The target is nitrogen regulatory protein P-II, a signalling protein of nitrogen metabolism. The site is a helical surface where a nonpolar patch of phenylalanine, valine and alanines lies among arginines, aspartates and a serine.

Target sequence: MKLVTAVLPPHRVPDVMRALQSFGVRGVTVTEVQGYTPKRVRVEIYRGAEYRVDLSPRLRLDVLTLDFDAADLVRVIRAAGARGTGGGVVWVTPVEEVVRIRTRERGPDAV

Starting nanobody (VHH): DVQLQASGGGSVQAGGSLRLSCVASQNISSFLLIGWYRQVPGSQRERVALIIDDRPSYAGSVEGRFTISRDNAKNSIYLQMNNLKPEDSAVYYCRAFDGDTYWGQGTQVTVSS

Predicted starting complex, target first:
Amino acid sequence: MKLVTAVLPPHRVPDVMRALQSFGVRGVTVTEVQGYTPKRVRVEIYRGAEYRVDLSPRLRLDVLTLDFDAADLVRVIRAAGARGTGGGVVWVTPVEEVVRIRTRERGPDAV
Amino acid sequence: DVQLQASGGGSVQAGGSLRLSCVASQNISSFLLIGWYRQVPGSQRERVALIIDDRPSYAGSVEGRFTISRDNAKNSIYLQMNNLKPEDSAVYYCRAFDGDTYWGQGTQVTVSS
């Protein structure tokens, strides 16, 4: 099994979700995250120390998938995500074990 | 509005072949996803074969037996189905996606033992 993960600007996620549905993905986990993208130096002074903070909201999508489908899902996410502005990244992580909590099904049967 | 017209279904014996066709009402090169889904009564439609970003993608159950292709000049896609099995019996649907979803009407494929 593989975990396909994408971090995207929020405005791109609806189109990516529809593309994933068209591919046949059964479930997507969505997590709200903050991304650090240094653009300009803004110096903030707090208690005599200088530091910079510039976080922007992002959405993280996680899709459990068969090894066979992972490369095609990356292509779906890239193609759908690229049709707008913003950017993003998609990566693949091997998953050692998947268990569906309700049924105790394992691996491919769990998704 | 995009219209998709599927054809080429029929009845064959196991081990046989069929070729499905789908004609779109507009240029097919603009779609993110275009291809074939199938449905057995009482089940959800399942992916069979797609063209994604100009490359073919197959469900594991049909890999090596089915071939998707397209002809941009004719606004058409094709599904060559070889070595057919009774499990392949279903209604086959053409689908396109460009941010919106478009479905063709189904064409029945029946594979006898």

Residues are numbered sequentially along each chain, not by an antibody scheme, and all mutations are in the binder. Every structure is predicted, and every effect comes from comparing modelled interfaces rather than from measurement. The starting design is the first lead.

## Candidate 1: R55M

R55 in CDR2 lies against target R75, bringing like charges together. With methionine, predicted affinity decreases, and the model cannot place the binder reliably. Removing the apparent repulsion brings no benefit, so a charged or polar tip may suit this position, though the contacts do not show why.

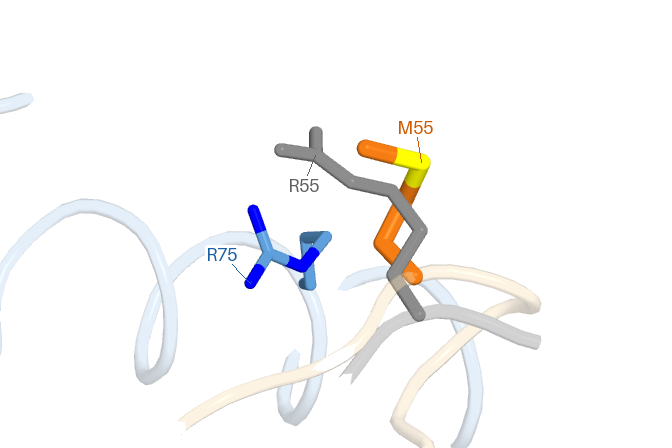
R55M beside target R75, with the old side chain gray, the new one orange and target residues blue. These views use one predicted model apiece and draw its polar contacts as dashes; the discussion ignores those that don't recur across predictions.

## Candidate 2: L33I

L33 in CDR1 rests against target S22. Isoleucine leaves predicted affinity essentially unchanged. It touches target V76 instead, while binder R95 loses its hydrogen bond to the S22 side chain. The gain and losses may cancel, and the mutation is not kept.

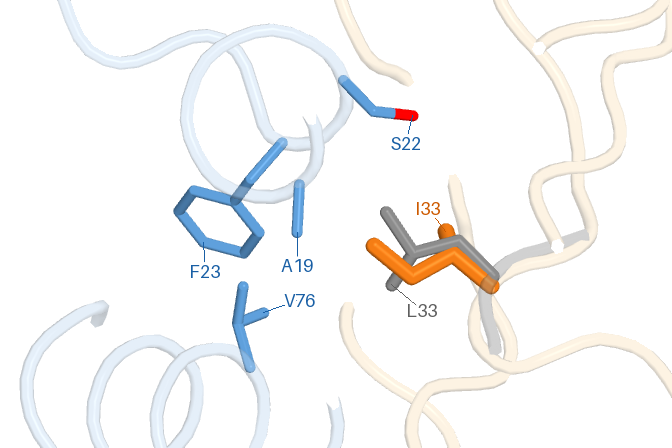
L33I with target A19, S22, F23 and V76.

## Candidate 3: L50T/S57T

In CDR2, L50 grazes target F23, while S57 sits against target D72 and hydrogen-bonds to it. The modelled interaction gets much weaker, with no dependable binding geometry. Threonine shortens the nonpolar side chain at 50 and adds a branch beside the hydroxyl at 57; either could be responsible.

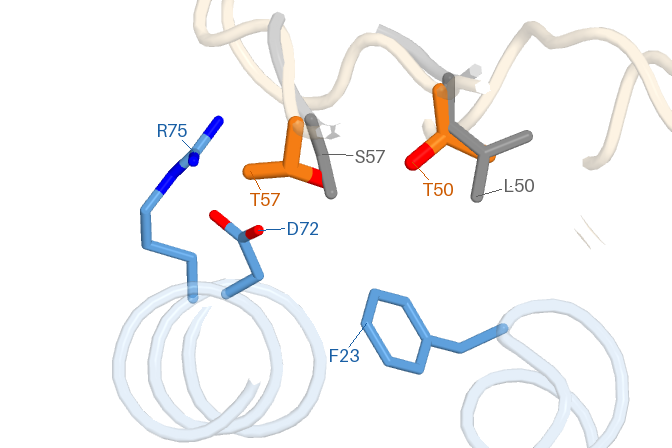
L50T/S57T laid onto the lead's pose, with target F23, D72 and R75.

## Candidate 4: I52Y

I52 in CDR2 nestles among target F23, R75 and V76. Tyrosine is predicted to be highly damaging, and the binder's placement becomes uncertain. A long, rigid ring probably cannot fit the space that a compact aliphatic side chain fills.

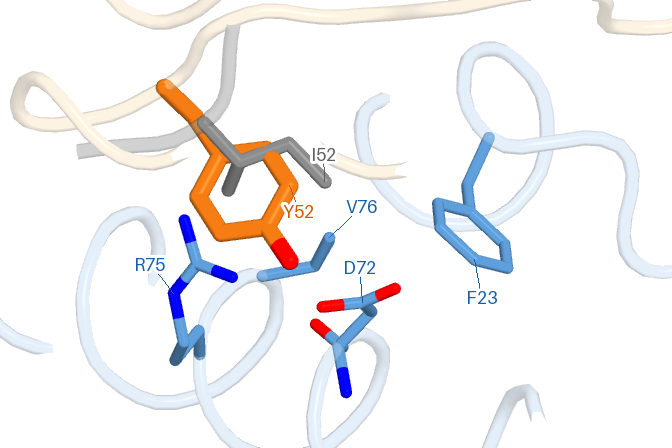
I52Y superposed on the lead's pose, with target F23, D72, R75 and V76.

## Candidate 5: S57H

Histidine replaces the serine that hydrogen-bonds to target D72. Predicted affinity decreases sharply, and no trustworthy complex emerges. Histidine can also donate a hydrogen bond, but its ring is probably too large for the close approach serine makes.

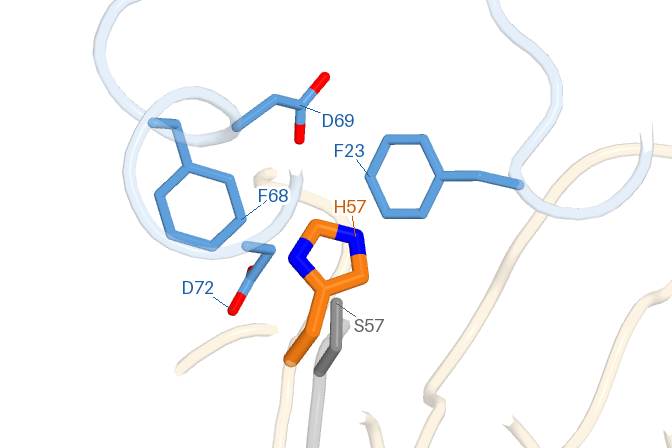
S57H with target F23, F68, D69 and D72.

## Candidate 6: L32I/F97Y

L32 in CDR1 covers target A79 and A80, and F97 in CDR3 lies across target R18, A19 and S22. This candidate is predicted to bind more tightly and becomes the current lead, with both mutations carried forward.

I32 keeps the alanine contacts and also reaches target R83. Y97 stays against A19 and S22 and hydrogen-bonds to the backbone of R18 and A19, plausibly through its added hydroxyl. Elsewhere, binder I52 gains contact with target D72, and binder D53 with target R75 and R78. Binder L33 leaves S22, and framework residues Y37 and R47 lose their hydrogen bonds to the target backbone at S22 and F23, respectively. The binder seems to settle into a better fit, but neither mutation can be credited alone.

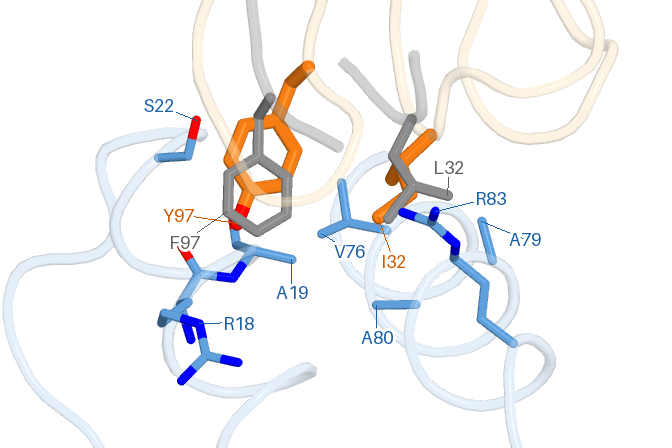
L32I/F97Y with target R18, A19, S22, V76, A79, A80 and R83.

## Candidate 7: S57R

In the current lead, S57 still hydrogen-bonds to target D72. With arginine, the modelled interaction gets far weaker and the binding mode is unresolved. A salt bridge to D72 is chemically plausible, but arginine is probably too long to form one from so close.

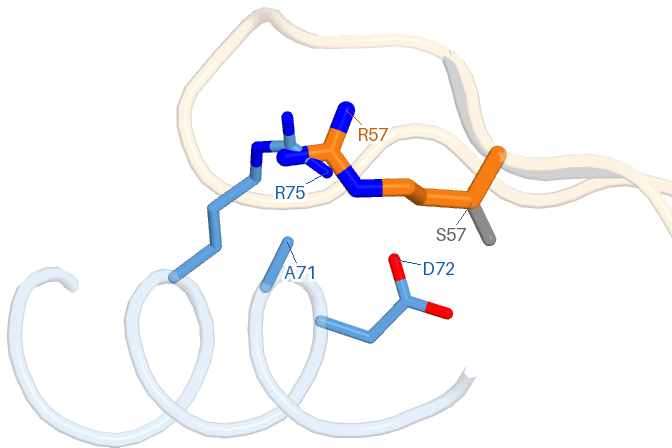
S57R placed on the lead's pose, with target A71, D72 and R75.

## Candidate 8: R55K

Lysine replaces the arginine that lies against target R75. The mutation is predicted to be tolerated, without a clear gain, and is not adopted. K55 keeps the R75 contact with no close pairing of like charges. Given the methionine result on the starting design, a long, basic side chain appears to suit this position.

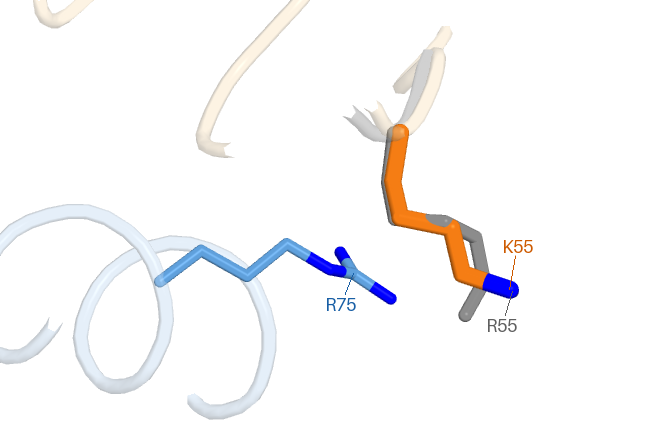
R55K beside target R75.

## Candidate 9: S57L

Leucine takes the place of the hydroxyl-bearing partner of target D72. The candidate is predicted to bind far more weakly, and its docking is unreliable. Leucine is bulkier than serine and offers the carboxylate no side-chain hydrogen bond; both properties probably count against it.

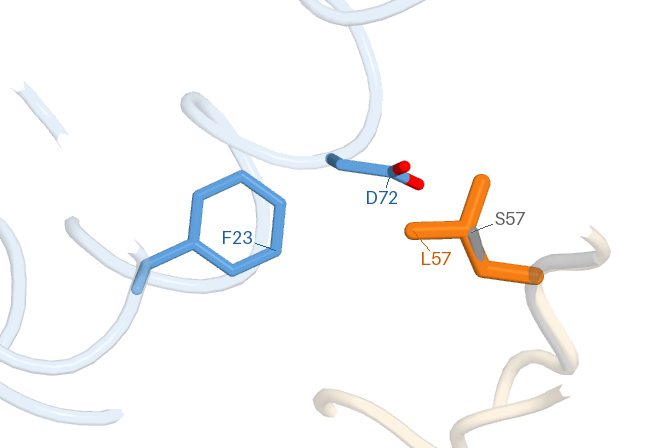
S57L overlaid on the lead's pose, with target F23 and D72.

## Candidate 10: S30Q/S57R

S30 in CDR1 only brushes target R83, whereas S57 bonds to target D72. Predicted affinity decreases steeply, and the model settles on no convincing arrangement. S57R alone produces a similar loss, so little can be learned about glutamine at 30.

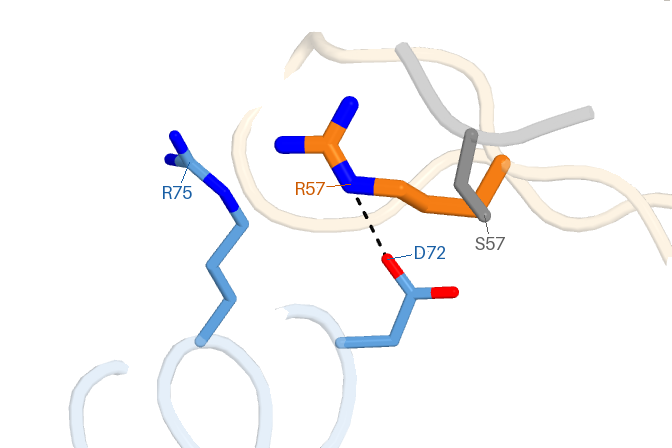
S57R with target D72 and R75.

## Candidate 11: D98M

D98 in CDR3 hydrogen-bonds through its backbone to target R83. Methionine makes the modelled interaction much weaker. M98 hardly reaches R83, and the bond is gone. New contacts from binder L33 to target F23, binder Y97 to target R18 and binder T101 to target S22 do not compensate. Aspartate may hold the loop in shape for the backbone bond, or attract the nearby arginine.

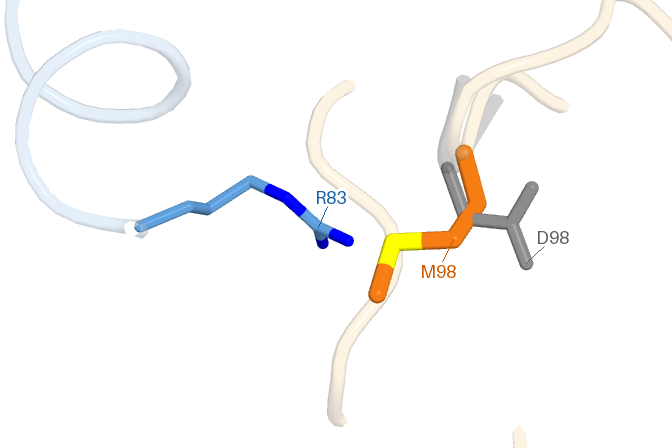
D98M beside target R83.

## Candidate 12: I52Q

I52 now contacts target F23, D72, R75 and V76. Glutamine is predicted to be severely damaging and leaves the binder's position in doubt. Its flexible, polar side chain is probably a poor substitute against the nonpolar faces of F23 and V76.

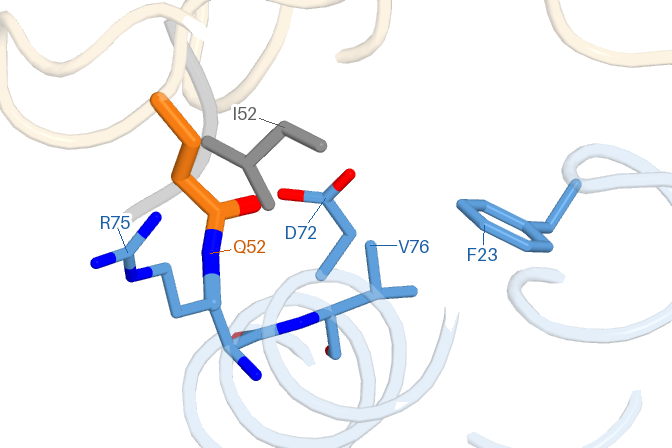
I52Q with target F23, D72, R75 and V76.

## Candidate 13: S57D

Aspartate replaces serine opposite its hydrogen-bond partner, target D72. Predicted affinity decreases greatly, with no credible complex. Two carboxylates would probably repel here. Since basic and nonpolar replacements also fare badly, serine's small size and hydroxyl seem more important than charge alone.

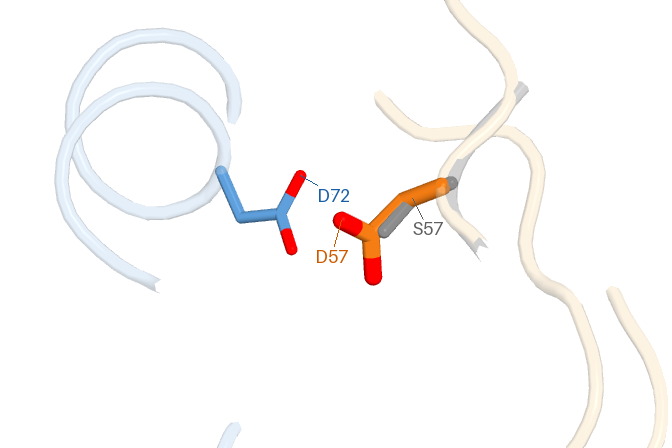
S57D laid onto the lead's pose, beside target D72.

## Candidate 14: L33F

In the current lead, L33 makes only marginal contact with target F23. With phenylalanine, predicted affinity increases, and this candidate becomes the current lead. F33 sits against F23, and binder T101 gains a hydrogen bond to target S22. The larger ring probably closes a gap that leucine leaves open, which would also explain why the equally sized isoleucine made little difference in the starting design.

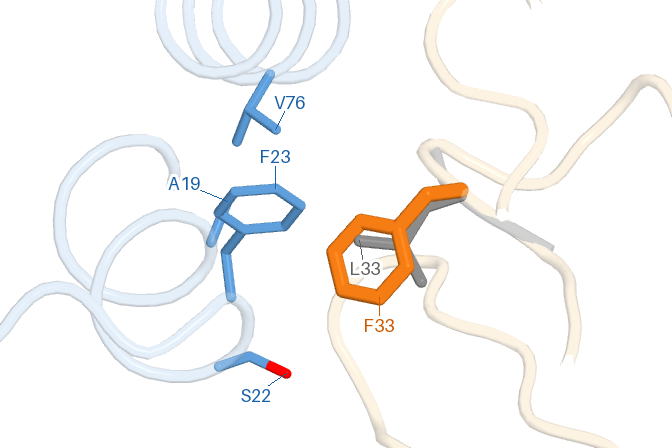
L33F with target A19, S22, F23 and V76.

## Candidate 15: I32Y/I52D

I32 contacts target A79, A80 and R83, and I52 contacts target F23, D72, R75 and V76. The pair is predicted to bind much more weakly, without a well-defined orientation. Aspartate at 52 would put a charge against nonpolar surface and near D72. That may account for the loss, although the tyrosine could contribute.

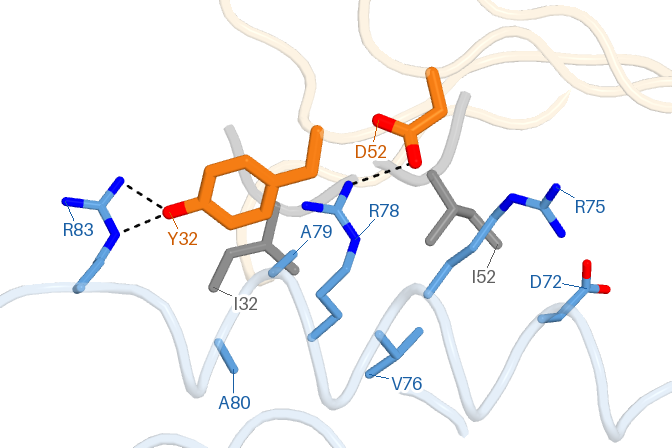
I32Y/I52D with target D72, R75, V76, R78, A79, A80 and R83.

## Candidate 16: S30R/I32R

Both CDR1 positions meet target R83: S30 now through a backbone hydrogen bond, and I32 through a side chain that also covers target A79 and A80. The modelled interaction gets far weaker and the geometry becomes uncertain. Added positive charge near R83 and a poorer match to the alanines are both plausible causes, and cannot be separated.

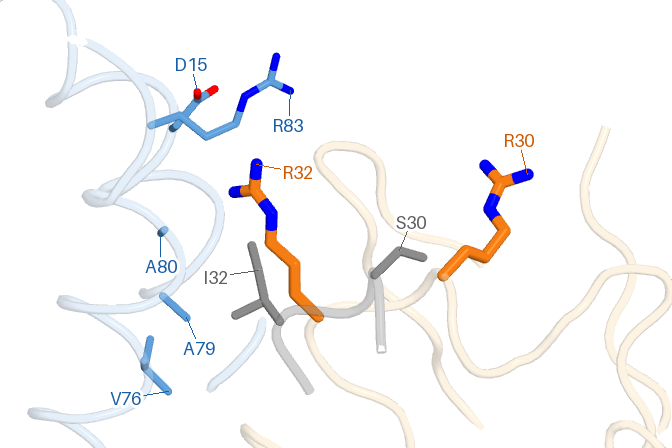
S30R/I32R with target D15, V76, A79, A80 and R83.

## Candidate 17: I52Y

Tyrosine is introduced at 52 in the current lead, where isoleucine lies among target F23, D72, R75 and V76. Predicted affinity again decreases sharply, with no reliable placement. The intervening mutations apparently create no room for the ring.

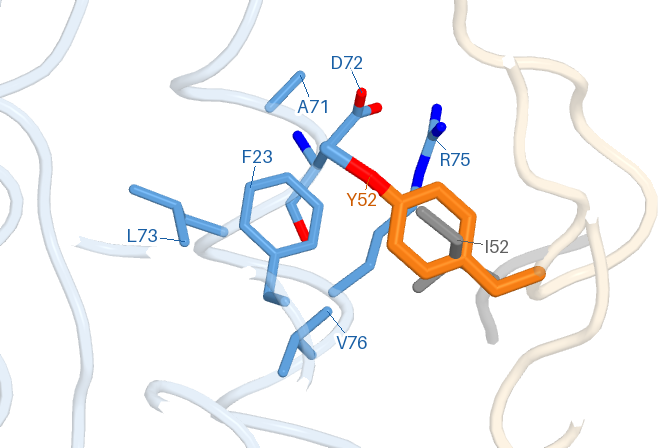
I52Y with target F23, A71, D72, L73, R75 and V76.

## Candidate 18: D53Y/D98Y

D53 in CDR2 forms a salt bridge with target R78 and also touches target R75 and A79. D98 makes its backbone hydrogen bond to target R83. Together, the tyrosines are predicted to be strongly damaging.

Y53 lies against R78 and A79, and Y98 against R83, but the salt bridge, the backbone bond and the R75 contact at 53 are lost. Binder R47 also loses contact with target F23. Aromatic contact seems a poor exchange for acidic groups facing arginines. Given the D98M result, position 98 could explain much of the loss, leaving the share of 53 unknown.

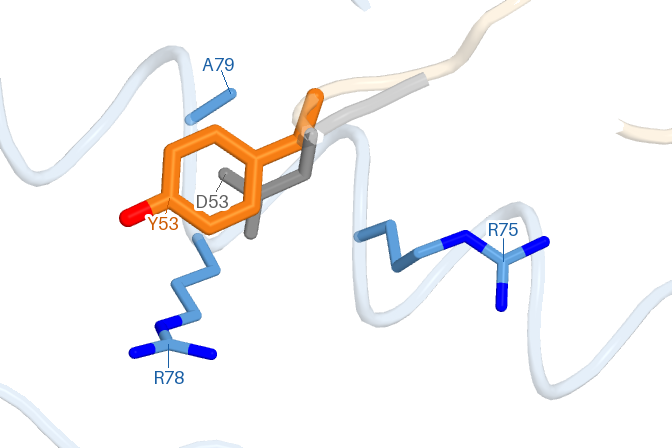
D53Y with target R75, R78 and A79.

## Candidate 19: L50D/I52Q

L50 and I52 both rest against target F23, with I52 also reaching target D72, R75 and V76. The candidate is predicted to bind far more weakly, and its complex is poorly determined. Both mutations put polar groups against the phenyl ring, but I52Q is already highly unfavorable alone, so the effect of L50D is unresolved.

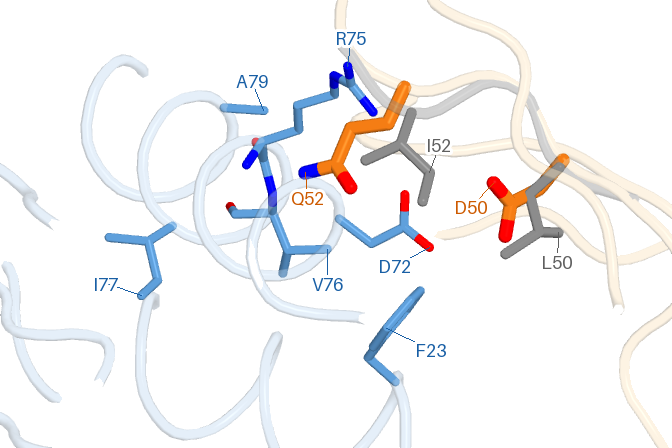
L50D/I52Q superposed on the lead's pose, with target F23, D72, R75, V76, I77 and A79.

## Final design

The best design overall is candidate 14, carrying L32I/L33F/F97Y. It is predicted to bind much more tightly than the starting nanobody, and its interface is modelled with confidence.

Final sequence: DVQLQASGGGSVQAGGSLRLSCVASQNISSFIFIGWYRQVPGSQRERVALIIDDRPSYAGSVEGRFTISRDNAKNSIYLQMNNLKPEDSAVYYCRAYDGDTYWGQGTQVTVSS

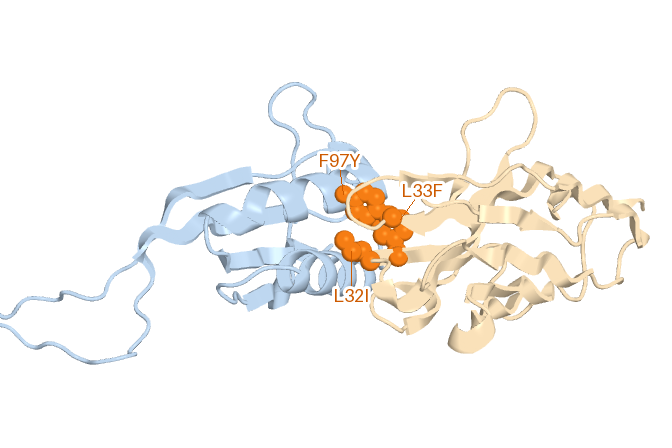
The final complex, with the target pale blue, the binder pale orange and the side chains that differ from the start as orange spheres.

## What the predictions favor

The predictions favor closely fitted nonpolar side chains over the middle of the site. Target F23 is covered by binder F33, L50 and I52, together with framework R47. Position 33 benefits from an aromatic ring, whereas 52, which also meets target V76, favors compact isoleucine over tyrosine or polar residues. Binder I32 covers target A79 and A80, although its benefit is seen only together with Y97.

Around this patch, the models favor precisely placed polar groups. Binder S57 bonds to target D72, and every larger replacement tried is predicted to be damaging, though threonine was not tested alone. Salt bridges join binder D53 to target R78 and binder R47 to target D69. Binder D98 and S30 bond through their backbones to target R83, with aspartate preferred at 98. Binder Y97 bonds to the target backbone at R18 and A19, while binder R95 and T101 engage target S22. Arginine or lysine serves at 55, despite the nearby target R75.

The changes to avoid, on these predictions, are added bulk at 52 or 57, polar groups against target F23, and loss of the acidic residues facing the target's arginines, most clearly binder D98.